Scientist: The target is Coil containing protein, from unclassified Caudoviricetes: MITRVSVEFKQGVKVLKKGVSTLEKLESALCKIMCEEKALIYRESLQNGNTLSGIVVDSERRIKLTVKPLHN

The starting nanobody, numbered sequentially, is: DVQLVESGGGSVQAGGSLRLSCAASGKTSLINLMGWFRQAPGKEREGVAAGDVTFGETYYADSVKGRFTVSLDNAENTVYLQMNSLKPEDTALYYCAADRFPFEDWTGPEFWDYWGQGTQVTVSS

Predicted complex (target, then binder):
């Protein structure tokens, strides 16, 4: 079961910030900016071990996430 | 698009108490972490205390554990810092900060998106 994720915030090719958090906190943060159905799809894909990219979190500033599950 | 306004700073004798407040306005629904940093003259800005908006978890620098308490009022988009048993080494400019994402390493100031102007706390012996 995946509990931790690596999260990278990008604006174009520029990495704004990068760090580790929990899948639970990621899901909660995504639910604040997108519908629950979409956030659930991302959570399920991460549980399957997939790296996700291009997740839009600020369309006005063109900020996107790359999220990688961490196995431990 | 998020504005932070601190209040509550001032001067106090060692052993005293102060309560800092920071009100957030603007696009506050995006905030997932709020907290406090401080900077003393000649030193780097350091994390003091922080709180996770959704889960209510709180974090403290070792130097303030047991003396300082951070609390969040989500209805008012406000974070507080209750500072008890103040020492002269607590003298600093205290900054409110907010961020969209609660990384495990909350202490790095470069990861926080939004900052207040700072409020001065002076503790005399």
């Amino acid at each position: 079961m995946i509990t931790r994720v690596s999260v990278e915030f990008k604006q174009g090719v520029k990495v704004l910030k990068k760090g580790v958090s929990t899948l639970e906190k990621l899901e909660s943060a995504l639910c604040k900016i997108m519908c629950e159905e979409k956030a659930l799809i991302y959570r399920e894909s991460l549980q399957n071990g997939n790296t996700l990219s291009g997740i839009v979190v600020d369309s006005e500033r063109r900020i996107k996430l790359t999220v990688k599950p961490l196995h431990n | 698009d998020v504005q932070l306004v601190e209040s509550g700073g001032g001067s106090v004798q060692a052993g005293g108490s102060l309560r800092l407040s920071c009100a957030a306005s603007g696009k506050t629904s995006l905030i997932n972490l709020m907290g406090w940093f401080r900077q003393a003259p000649g030193k780097e800005r350091e994390g003091v205390a922080a709180g996770d908006v959704t889960f209510g978890e709180t974090y403290y620098a070792d130097s303030v554990k047991g003396r300082f308490t951070v609390s969040l009022d989500n209805a008012e988009n406000t974070v507080y810092l209750q500072m008890n048993s103040l020492k002269p080494e607590d003298t600093a400019l205290y900054y409110c900060a907010a961020d969209r994402f609660p990384f495990e390493d909350w202490t790095g100031p470069e990861f926080w998106d939004y900052w207040g102007q700072g409020t001065q706390v002076t503790v005399s012996s």

Colleague: All structures and binding outcomes here are computer predictions, not measurements.

Scientist: What does F55Y+F103W+Y114D do to the binder?

Colleague: Predicted affinity is far lower. Originally, F55 rests against target E24, K25 and S28, F103 against target F9 and K17 through G19, and Y114 grazes target R61. The mutant has no reliable pose. Tryptophan may be too bulky at 103, but no substitution can be singled out.

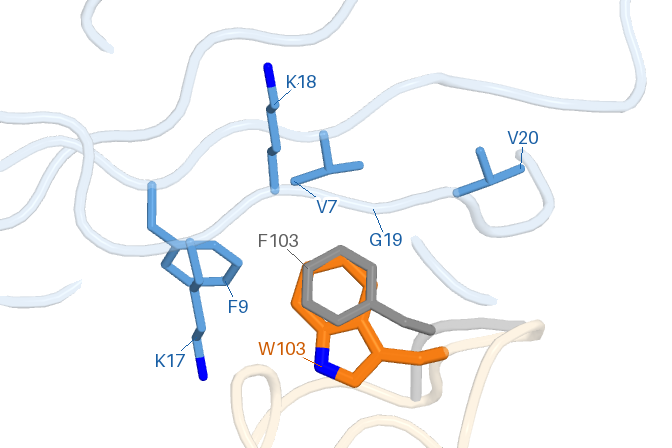
Binder F103W near target F9, K17 and G19, with the old side chain gray, the new one orange and target residues blue. The close-ups each come from a single predicted structure, whose polar contacts are dashed; a bond that most other predictions lack is treated as absent in the text.

Scientist: And L30E+F55D+F101M?

Colleague: Predicted affinity is essentially unchanged, so the starting design stays. E30 leans on target I33, which leucine only brushes, and D55 trades ring packing for a salt bridge with target K25. F101 touches target V7, F9, S21, L26 and A29, whereas methionine, still hydrophobic, touches F9 and K17. Gains and losses may cancel.

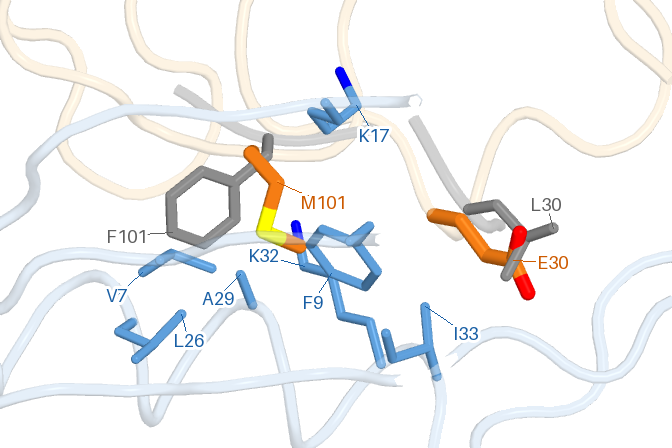
Binder F101M and L30E with target F9, K17, A29 and I33.

Scientist: What about F103Y alone?

Colleague: The predicted effect is negative. Tyrosine adds only a hydroxyl to the ring lying against target F9 and the K17 to G19 strand, yet the binding pose becomes uncertain. That spot may lack room or a partner for a polar group.

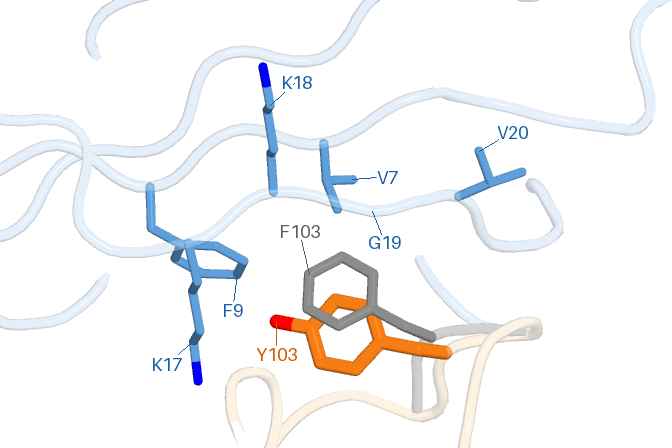
Binder F103Y beside target F9, K17, K18 and G19.

Scientist: How does F101G fare?

Colleague: Predicted affinity decreases sharply, and no convincing complex emerges. Glycine removes the ring that contacts target V7, F9, L26 and A29, probably leaving a hydrophobic gap and loosening CDR3.

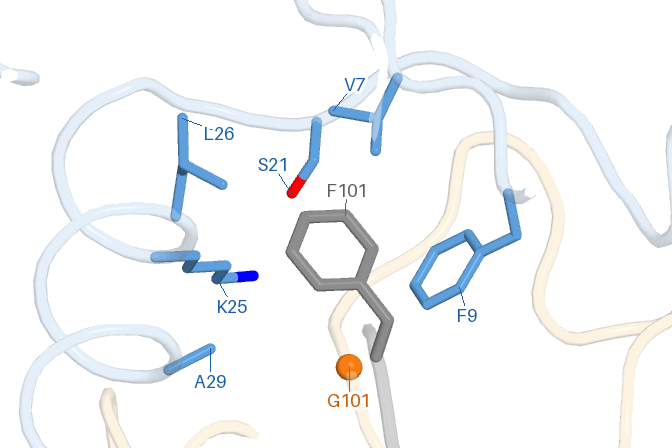
Binder F101G, overlaid on the earlier pose, with target V7, F9, L26 and A29.

Scientist: What happens with N32K in CDR1?

Colleague: It is computed to be strongly unfavorable. Binder N32 lies against target K32 and hydrogen bonds to it. The mutant cannot be placed reliably, plausibly because two positive side chains would meet there.

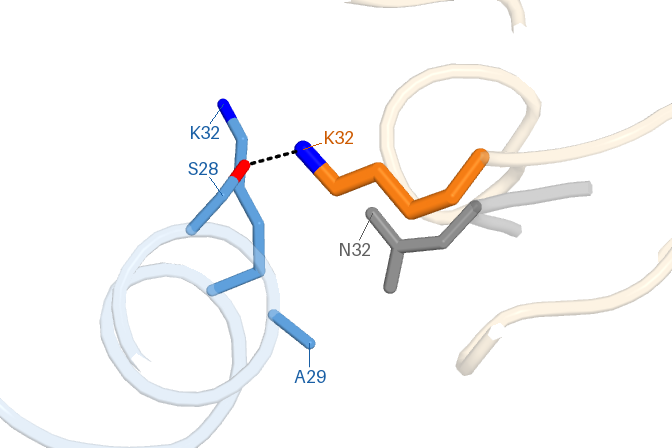
Binder N32K near target S28, A29 and K32.

Scientist: And Y59R+F101R+Y114E?

Colleague: The predicted effect is strongly negative, with no dependable pose. Arginine replaces the tyrosine that hydrogen bonds to target K25, risking repulsion, while R101 brings charge to a hydrophobic patch. Either could hurt, and neither is separable from Y114E, near target R61.

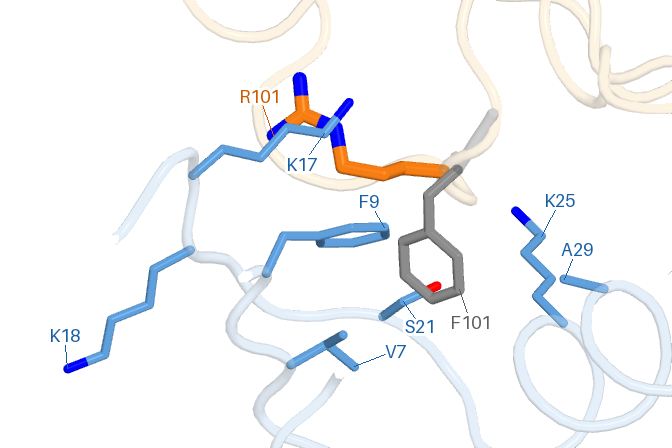
Binder F101R, overlaid on the earlier pose, with target V7, F9, K17 and A29.

Scientist: What comes of E57G+D99V+Y114N?

Colleague: Much lower predicted affinity, and an unresolved pose. Binder E57 and D99 form salt bridges with target K25 and K17, respectively, which glycine and valine cannot make. Losing those likely matters more than changing the peripheral Y114, though the substitutions come together.

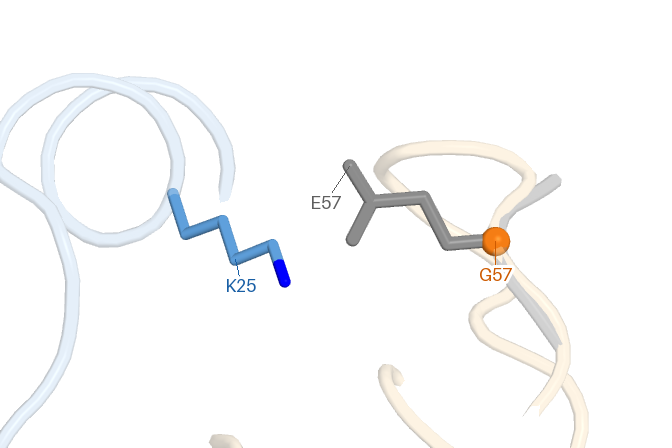
Binder E57G, overlaid on the earlier pose, with target K25.

Scientist: What does W112Y do?

Colleague: Predicted affinity increases, making this the best design so far. Neither tryptophan nor tyrosine at this CDR3 position touches the target consistently, so the contacts don't explain the gain.

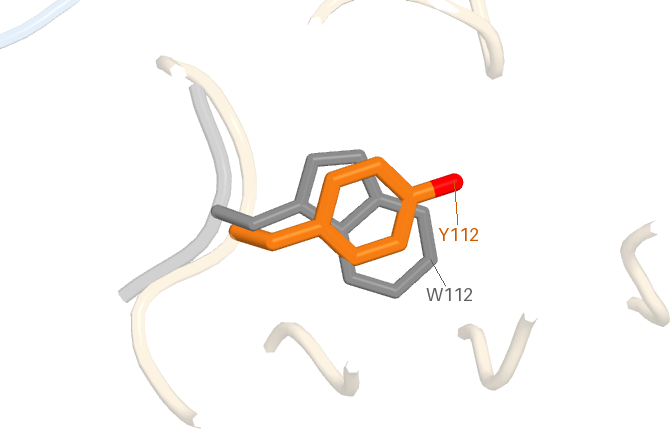
Binder W112Y, with no target residue close enough to draw.

Scientist: With Y112 carried forward, what about R100K?

Colleague: That is computed to be unfavorable. Lysine keeps the salt bridge with target D58 and avoids arginine's close approach to positive target R61, while binder D1 gains a hydrogen bond to target S59. These changes look helpful, so they leave the decline unexplained.

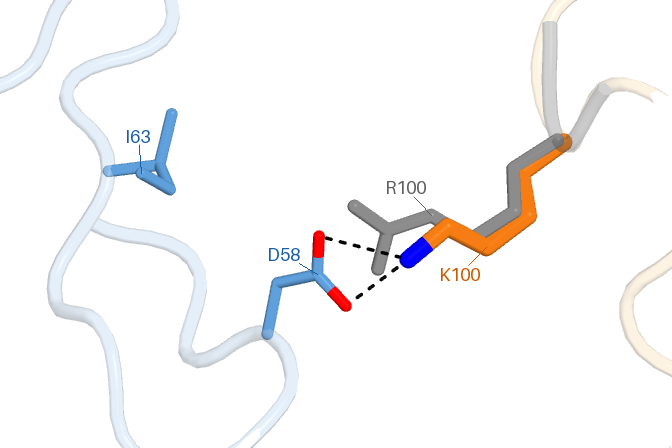
Binder R100K near target D58 and I63.

Scientist: And N32Q+R100S+F103H?

Colleague: Predicted affinity decreases greatly, and the binder's placement is uncertain. Glutamine lengthens the side chain that hydrogen bonds to target K32, serine cannot form the salt bridge to target D58, and histidine offers target F9 a more polar ring. Any of these could contribute.

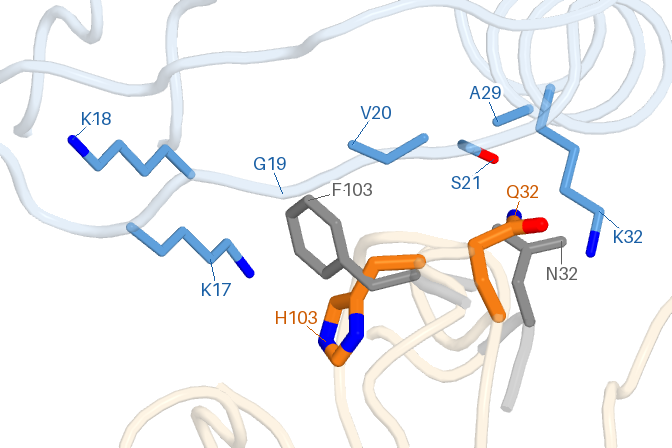
Binder F103H and N32Q with target K17, G19, A29 and K32.

Scientist: How about P102M?

Colleague: The predicted effect is positive, and M102 joins Y112 in the best design so far. Like proline, methionine lies against target K25 and keeps a backbone hydrogen bond to target S21. Binder F103 gains contact with target V7, while binder Y59 loses its hydrogen bond to K25. Releasing proline's constraint may let the loop settle better.

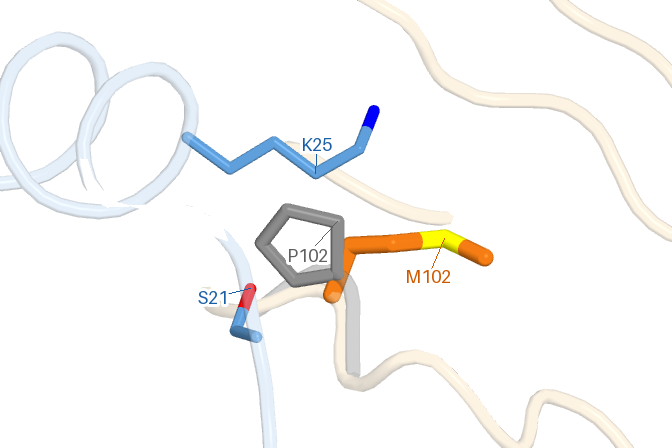
Binder P102M beside target S21 and K25.

Scientist: What does D52S+T54D+F111N do on that background?

Colleague: Predicted affinity is higher, so all three are kept. S52 gives up aspartate's salt bridge with target K25, while D54 forms one with target K32, which threonine only skims in the preceding design. N111 retains the backbone hydrogen bond to target K17. Binder F101 gains target L30 and I33 but loses V7, and binder R100 loses its contacts with target F9 and D58. The new charge pair and helix packing may outweigh the losses, but no single substitution earns the credit.

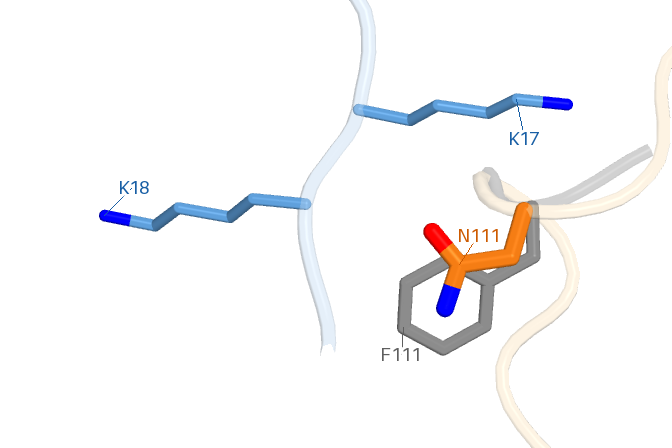
Binder F111N near target K17 and K18.

Scientist: And L30D+F101H+N111Y?

Colleague: This mutant is computed to be highly unfavorable and lacks a trustworthy pose. Beforehand, binder L30 rests on target K32, binder N111 bonds through its backbone to target K17, and binder F101 nestles among target F9, L26, A29, L30, I33, V57 and L65. Histidine seems too polar for that pocket, though the other substitutions may contribute.

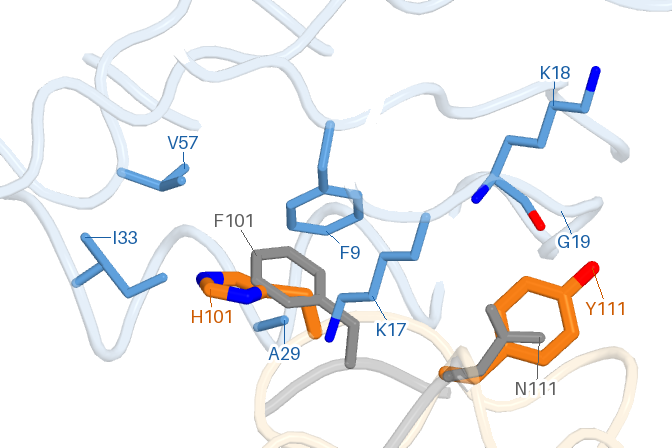
Binder F101H and N111Y, overlaid on the earlier pose, with target F9, K17, I33 and V57.

Scientist: What about E104S?

Colleague: Predicted affinity is much lower. Serine preserves the backbone pairing with target V20 and adds a hydrogen bond there, but loses glutamate's packing against V20 and its salt bridge with target R4. Binder F101 also loses target L30 and I33, and binder R100 its bond to the target V57 backbone. Glutamate's reach and charge probably help seat the whole loop.

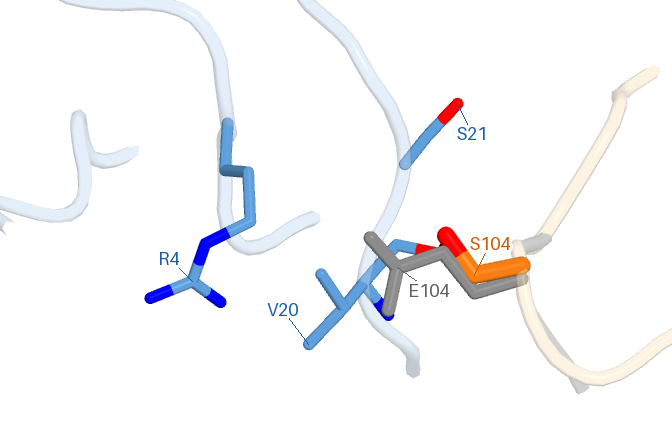
Binder E104S with target R4, V20 and S21.

Scientist: How does F55L+F101N+N111F turn out?

Colleague: It has a large negative predicted effect, with no clear binding pose. Leucine replaces the ring on target E24, K25 and S28, asparagine puts an amide where the hydrophobic pocket holds phenylalanine, and position 111, by target K17, regains its original residue. F101N is a plausible cause, but it isn't isolated.

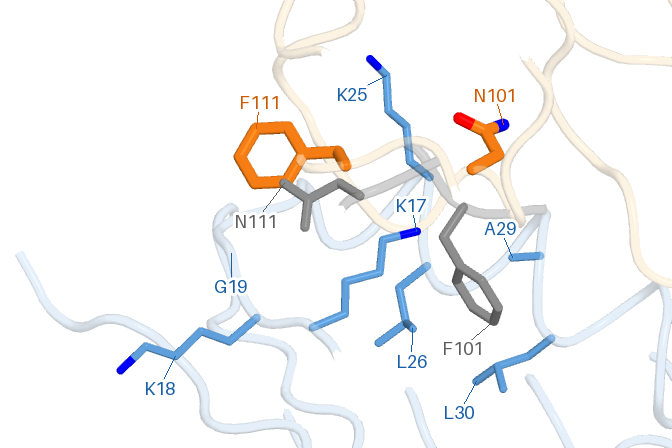
Binder F101N and N111F with target K17, L26, A29 and L30.

Scientist: And D99Q?

Colleague: Predicted affinity decreases steeply, and the complex is poorly defined. Neutral glutamine cannot reproduce aspartate's salt bridge with target K17, suggesting that this charge matters even though binder D113 pairs with the same lysine.

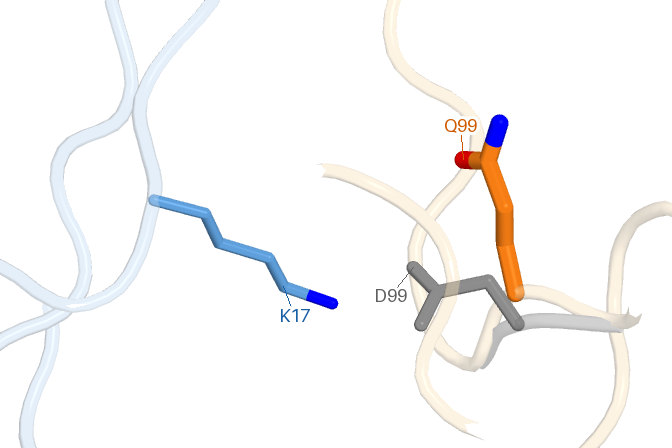
Binder D99Q, overlaid on the earlier pose, with target K17.

Scientist: Which design is best overall?

Colleague: The one carrying D52S+T54D+P102M+F111N+W112Y, with a confidently modelled interface and far higher predicted affinity than the start: DVQLVESGGGSVQAGGSLRLSCAASGKTSLINLMGWFRQAPGKEREGVAAGSVDFGETYYADSVKGRFTVSLDNAENTVYLQMNSLKPEDTALYYCAADRFMFEDWTGPENYDYWGQGTQVTVSS

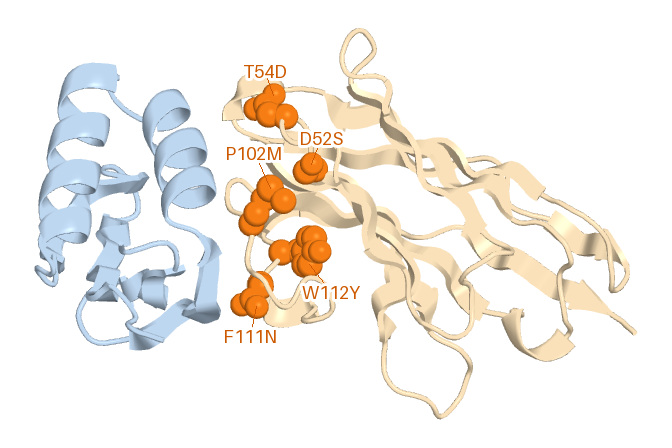
The whole final complex, target pale blue and binder pale orange, with side chains that differ from the start as orange spheres.

Scientist: So what does this target want from a binder?

Colleague: The predictions favor a hydrophobic CDR3 center surrounded by acidic side chains. Binder F101 fills the pocket between the target's helix and strands, F103 covers target F9 and the K17 strand, and methionine is preferred to proline between them. Binder D99 and D113 pair with target K17, E104 with target R4, E57 with target K25, and D54 with target K32. Among those acids, single substitutions support D99 and E104; they also favor binder N32, R100 and Y112.

The predictions argue against glycine at 101, tyrosine at 103, lysine at 32 or 100, and neutralizing 99 or 104. Polar residues at 101 and other rings at 103 also look unfavorable, while M101 and D55 appear tolerated, although that evidence comes only from combined substitutions.